Client: The target is the phosphopantetheine attachment site from Prochlorococcus sp. MIT 1306.

Target sequence: MEVPLSSNQQTSNIDGLSIGYNDFRSWLLKYVDDVWGLPDGFDMDNGDICFEEIGLDSLEAHMMASLIEDDFNITFDPGILLEHSTLNKLASHFTK

Starting binder: NAIFAGLSPADAKLMRKYLRKIDRKLKKVKKELLKFMSEREADRRVRRARRKNIIFVKSKILNQ

Co-folded model of the target and the binder:
Amino acid sequence: MEVPLSSNQQTSNIDGLSIGYNDFRSWLLKYVDDVWGLPDGFDMDNGDICFEEIGLDSLEAHMMASLIEDDFNITFDPGILLEHSTLNKLASHFTK
Amino acid sequence: NAIFAGLSPADAKLMRKYLRKIDRKLKKVKKELLKFMSEREADRRVRRARRKNIIFVKSKILNQ
Repeated sequence: MEVPLSSNQQTSNIDGLSIGYNDFRSWLLKYVDDVWGLPDGFDMDNGDICFEEIGLDSLEAHMMASLIEDDFNITFDPGILLEHSTLNKLASHFTK
Repeated sequence: NAIFAGLSPADAKLMRKYLRKIDRKLKKVKKELLKFMSEREADRRVRRARRKNIIFVKSKILNQ
């Protein structure tokens, strides 16, 4: 299935997850914006968020992980949010 | 109730589903926080986290 693989290159699977890098990154950015706020003029296409700088702690990691699990119907260890330094790195990790 | 303001009956049902999940998770996290802080401080952090996550979930429901 050569052509279908090309048409699906923005998706990856975590126990059946079929969301691409840009879509998962957009979900993460919306969460960060709603919970902490994004700076004015943040580059929505290429900008990054350092989780340590916004103050993501163990409590916030558990809550964010729980909503990721619910919205994408996957298992997501909150510790992964504490191990990855930035939002873009997290999105890359889970979509390829 | 301000949480449900502006939600259709169907969206309110979905919001209640998310609230139950949020509160179940926060109950578990509060038990862990109590190992390291007073109940007053744990309750304060839990209430803040609950408010933030309700804002996210409601925004998501309204934008679907």

Consultant: Every structure and outcome here is a computed prediction, untested by experiment.

Client: What does Leu26Val/Ala49Ile do to the binder?

Consultant: It is predicted to bind much worse. Originally, Leu26 on the first helix rests against target Met63, and Ala49 on the second against target Leu59. The variant has no reliable placement. Valine may fall short, or isoleucine may crowd its neighbour.

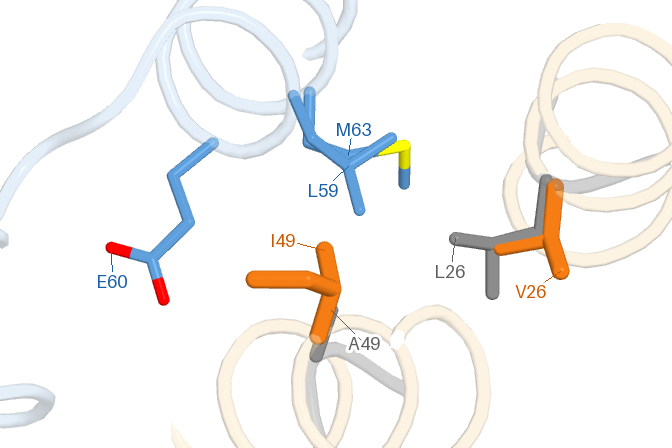
Leu26Val/Ala49Ile near target Leu59, Glu60 and Met63, with old side chains gray, new ones orange and target residues blue. In every panel, a dashed line is a polar contact in that particular model; some don't hold up in repeat predictions, and the text doesn't count them.

Client: And Lys21Glu/Val29Met?

Consultant: Predicted binding is worse, with no dependable pose. Lys21 forms a salt bridge with target Asp70, while Val29 touches target Leu59 and His62. Glutamate might be repelled by Asp70, though methionine could also contribute.

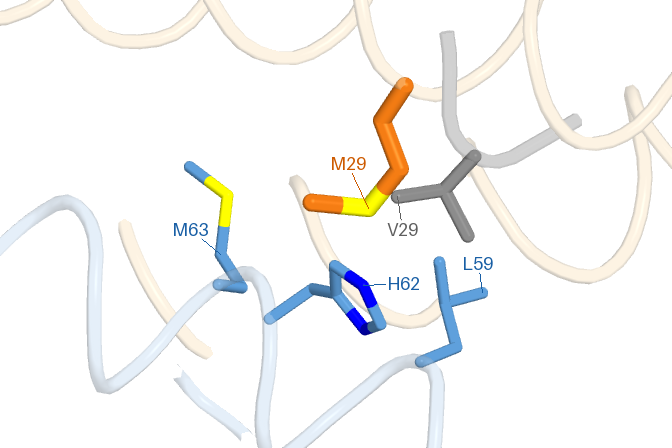
Val29Met beside target Leu59, His62 and Met63.

Client: What about Ser59Trp?

Consultant: This is also predicted to bind worse. The small serine hydrogen-bonds to target Lys30. A bulky tryptophan probably cannot reproduce that bond, although its placement is uncertain.

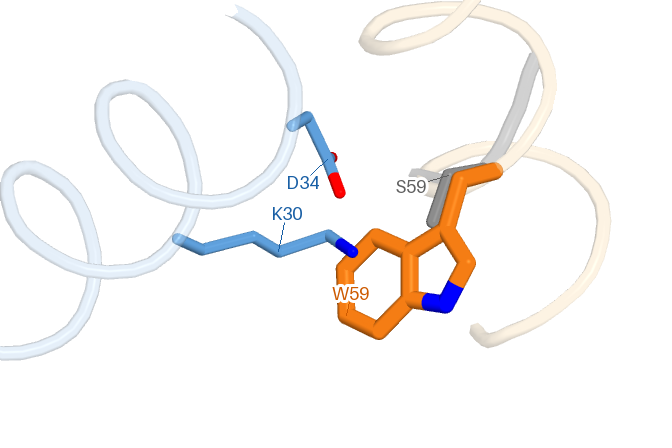
Ser59Trp overlaid on the earlier pose, near target Lys30 and Asp34.

Client: How does Asn53Gln/Ile55Phe/Lys60Glu fare?

Consultant: Much worse in predicted binding, without a convincing pose. In the incumbent, still the starting design, Asn53 hydrogen-bonds to target Tyr31, Ile55 grazes target Asp34, and Lys60 pairs with target Asp71. Reversing that charge is one suspect among three swaps.

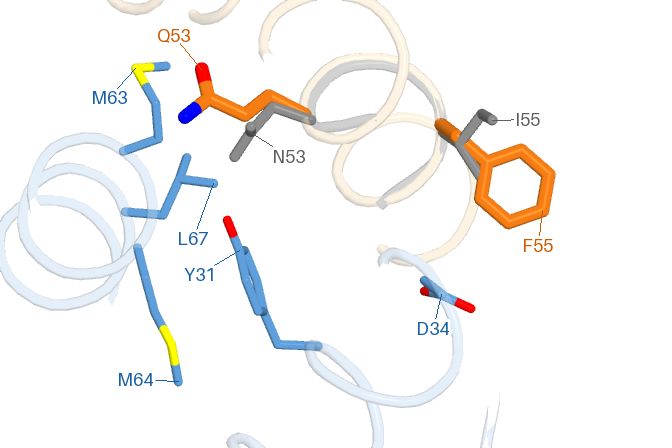
Asn53Gln/Ile55Phe overlaid on the earlier pose, near target Tyr31, Asp34, Met63 and Leu67.

Client: What happens with Lys28Gln?

Consultant: It is predicted to bind better and becomes the incumbent. Neither side chain at this first-helix position keeps a lasting contact with the target, so the contacts leave the gain unexplained.

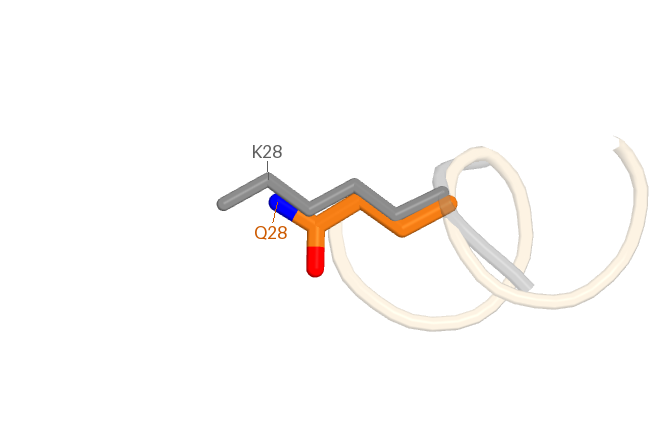
Lys28Gln, with no target residue close enough to draw.

Client: And Val29Leu/Lys52Arg?

Consultant: The pair is predicted to bind better, and both carry forward. Leu29 keeps valine's contacts with target Leu59 and His62 and reaches Met63 too. Arg52 stays against target Val35 and adds a salt bridge to Glu60. Extra reach plausibly helps at either position, but this round cannot separate them.

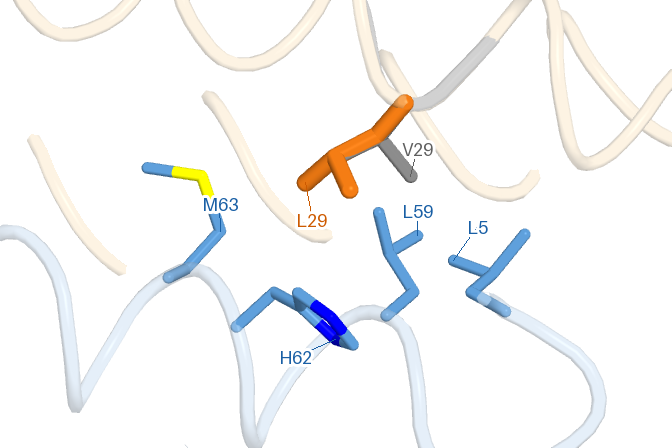
Val29Leu near target Leu59, His62 and Met63, with the old binder overlaid on the new pose.

Client: What does Leu26Ile do?

Consultant: It is predicted to bind much worse. Isoleucine still touches target Met63, and binder Arg52 even gains contact with target Trp36, so the contacts offer little explanation. Like the earlier valine, isoleucine branches next to the backbone, which may suit this helical position less well than leucine's shape.

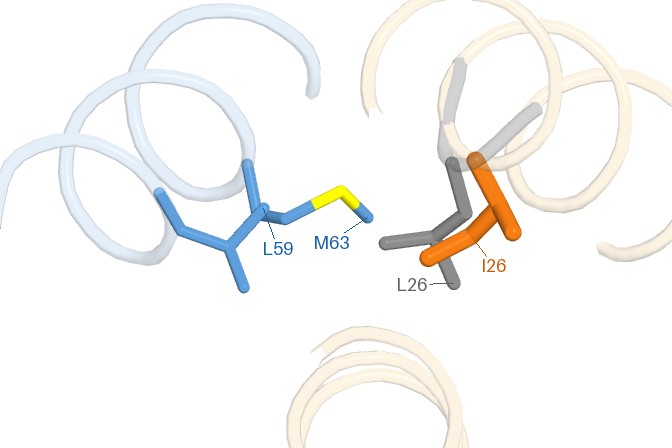
Leu26Ile beside target Leu59 and Met63.

Client: How about Val46Ile/Ile55Arg?

Consultant: Predicted binding is better, making this the incumbent. Both sit on the second helix. Ile46 settles against target Leu59, which valine only brushes. Arg55 trades a glancing contact with target Asp34 for hydrogen bonds to the backbone of Asp34 and Val35. Arginine is a good donor for backbone carbonyls, though either swap could supply the gain.

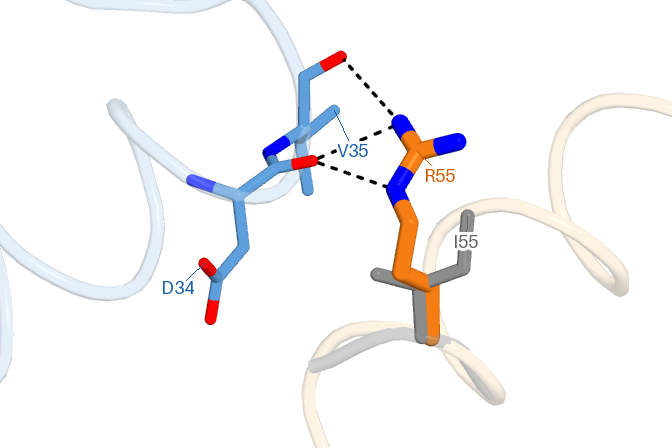
Ile55Arg beside target Asp34 and Val35.

Client: And Leu29Arg/Arg55Glu?

Consultant: That variant is predicted to bind much worse and finds no reliable pose. It puts a charge where leucine meets target Leu59, His62 and Met63, a largely nonpolar patch. Glutamate also cannot donate Arg55's hydrogen bonds and may be repelled by target Asp34.

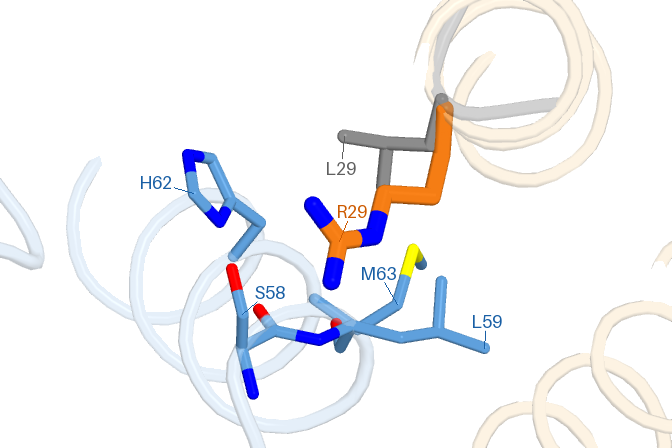
Leu29Arg overlaid on the earlier pose, near target Leu59, His62 and Met63.

Client: What comes of Ile22Ala/Phe56Gln?

Consultant: Much worse predicted binding, with the placement uncertain. Ile22 leans on target Met63, while Phe56 nestles among target Trp27, Lys30, Tyr31, Asp34 and Leu67. Both swaps remove nonpolar surface, probably leaving these sites poorly filled.

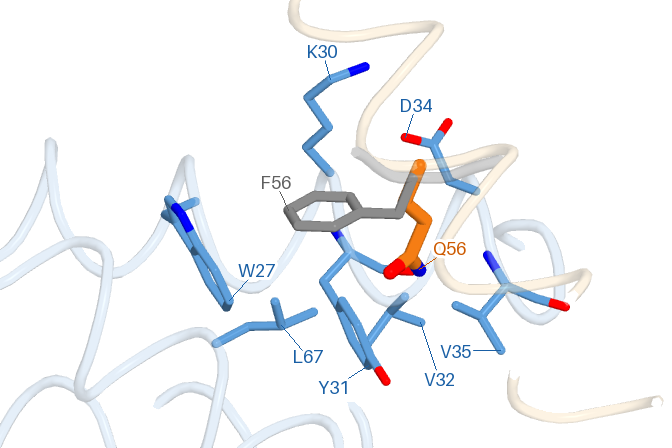
Phe56Gln overlaid on the earlier pose, among target Trp27, Lys30, Tyr31, Asp34 and Leu67.

Client: And Ile22Thr/Arg52Ser?

Consultant: It too is predicted to bind much worse. Thr22 only skims target Met63, and Ser52 keeps target Val35 but loses the Glu60 bridge. Binder Tyr18 lets go of target Leu67 and Asp71, and binder Lys21 loses packing against Asp70. New contacts, including binder Ser59's hydrogen bond to target Asp34, apparently cannot compensate.

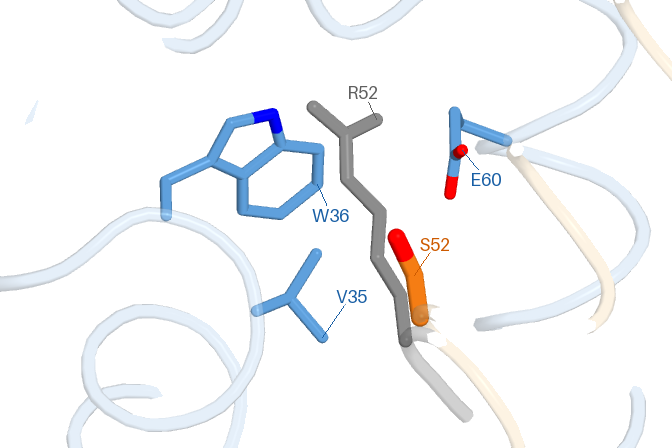
Arg52Ser near target Val35, Trp36 and Glu60.

Client: What about Val57Ile/Lys60Tyr?

Consultant: Binding is predicted to be much worse, and no pose is trustworthy. Val57 sits against target Leu67, where a larger residue might crowd. Neutral tyrosine cannot replace Lys60's salt bridge to target Asp71.

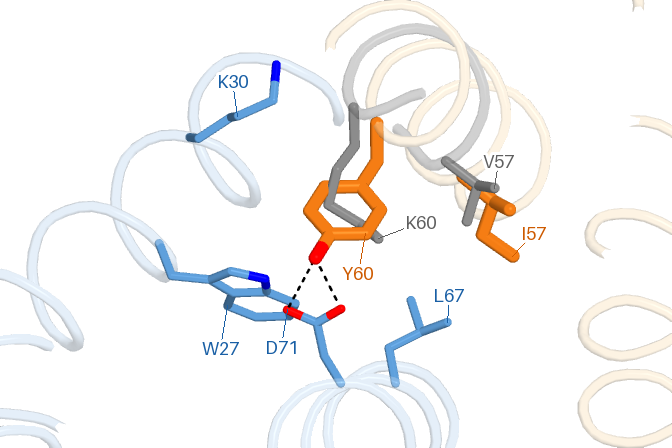
Val57Ile/Lys60Tyr near target Trp27, Lys30, Leu67 and Asp71.

Client: How does Lys17Arg/Lys25Thr/Glu32Lys do?

Consultant: It is predicted to bind much worse. Thr25 keeps lysine's contact with target Met63 and adds a hydrogen bond to Ser66. Position 17 makes no lasting contact either way, and Lys32 merely brushes target His62. Elsewhere, binder Lys21 trades target Asp70 for Ser66, and binder Tyr18 leaves target Leu67. Those losses may matter, but their cause is unclear.

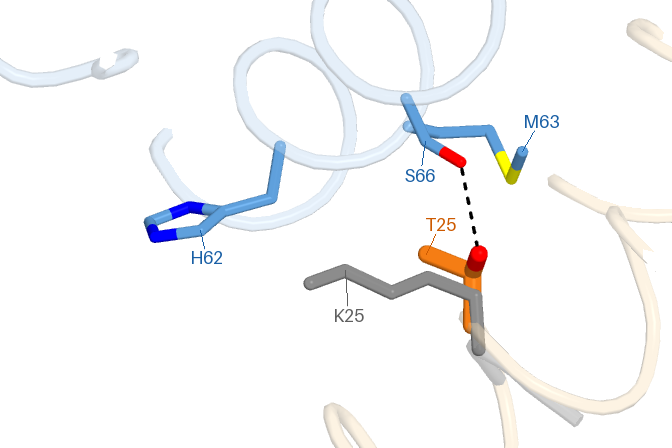
Lys25Thr beside target His62, Met63 and Ser66.

Client: And Arg52Leu/Phe56His?

Consultant: The prediction is much worse binding. Leu52 retains target Val35 but loses the Glu60 bridge, which binder Arg48 picks up. His56 hydrogen-bonds to target Asp34 yet no longer touches Trp27 or Leu67. A smaller, polar ring seems a poor substitute for phenylalanine, though Leu52 may share responsibility.

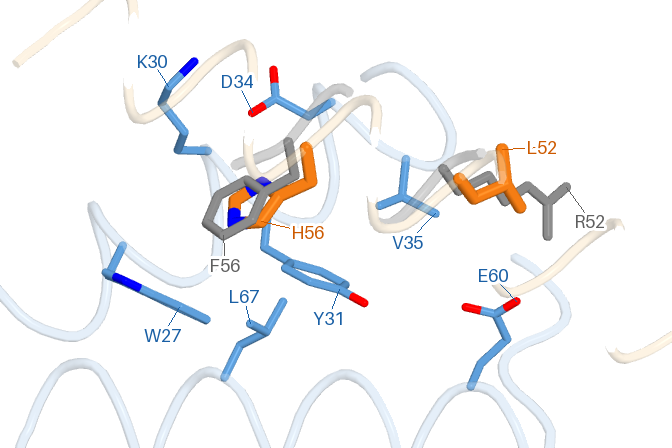
Arg52Leu/Phe56His near target Trp27, Tyr31, Asp34, Val35, Glu60 and Leu67.

Client: What does Lys21Val/Lys25Thr/Asn53Ala give?

Consultant: It is predicted to bind better and takes over as incumbent. Val21 touches target Asp70 without lysine's salt bridge, and Thr25 again hydrogen-bonds to target Ser66. Ala53 keeps target Met63 but gives up Tyr31 and Leu67. Binder Tyr18 gains packing against target Asp71, while binder Leu29 loses Met63. No swap can claim the credit, but the old polar bonds at 21 and 53 appear dispensable, and Thr25 alone seems unlikely to explain the earlier drop.

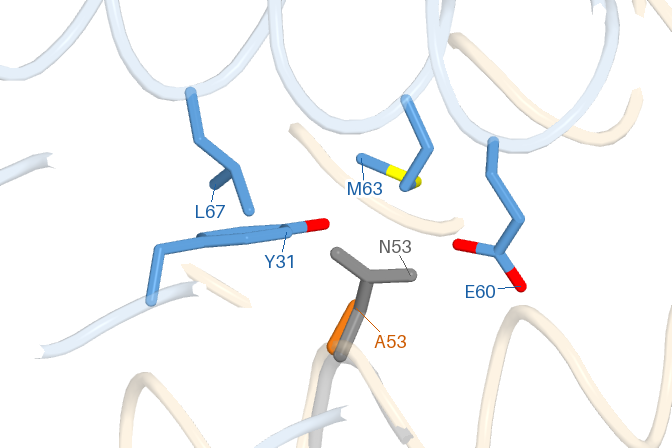
Asn53Ala near target Tyr31, Glu60, Met63 and Leu67.

Client: And Lys60Glu by itself?

Consultant: It is predicted to bind much worse, with no reliable pose. An acid replaces the lysine that pairs with target Asp71, probably turning attraction into repulsion. That fits both earlier variants lacking this lysine.

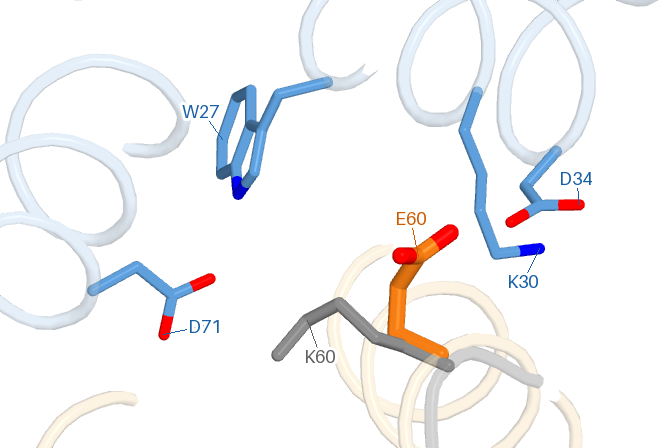
Lys60Glu overlaid on the earlier pose, near target Trp27, Lys30, Asp34 and Asp71.

Client: Which design is best overall?

Consultant: The one carrying Lys21Val/Lys25Thr/Lys28Gln/Val29Leu/Val46Ile/Lys52Arg/Asn53Ala/Ile55Arg. It is predicted to bind much better than the start, with a confidently modelled interface.

Its sequence is: NAIFAGLSPADAKLMRKYLRVIDRTLKQLKKELLKFMSEREADRRIRRARRRAIRFVKSKILNQ

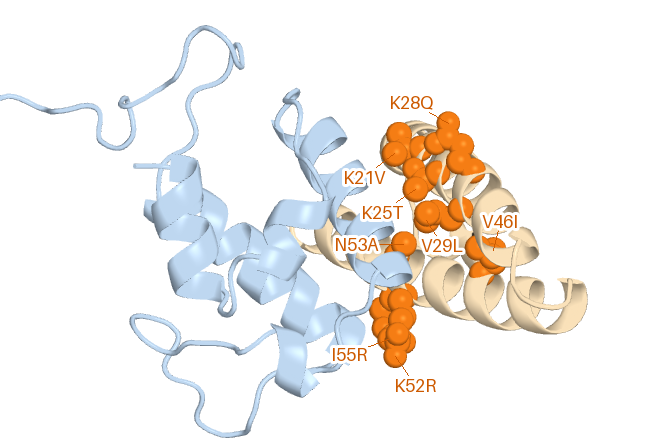
The final complex, with the target pale blue, the binder pale orange and side chains differing from the start as orange spheres.

Client: What does this target want from a binder?

Consultant: The predictions favor a nonpolar centre. Binder Ile22, Leu26 and Ala53 cover target Met63, binder Leu29 and Ala49 meet target Leu59, and binder Phe56 fills the site around target Trp27, Tyr31 and Leu67, with Val57 alongside.

Around that centre, they favor positive charges and hydrogen-bonding groups. Binder Lys60 and Tyr18 engage target Asp71, Lys17 now pairs with target Asp70, Arg52 with target Glu60, and Arg55 with the backbone of target Asp34 and Val35. Small hydroxyl residues suit positions 25 and 59, facing target Ser66 and Lys30.

The clearest things to avoid, each tried alone, are isoleucine at 26, glutamate at 60 and, less severely, tryptophan at 59. Combined swaps also argue, less firmly, against smaller or polar residues at 22 and 56, a charge at 29, losing the positive charge at 52, and acids at 21 or 55.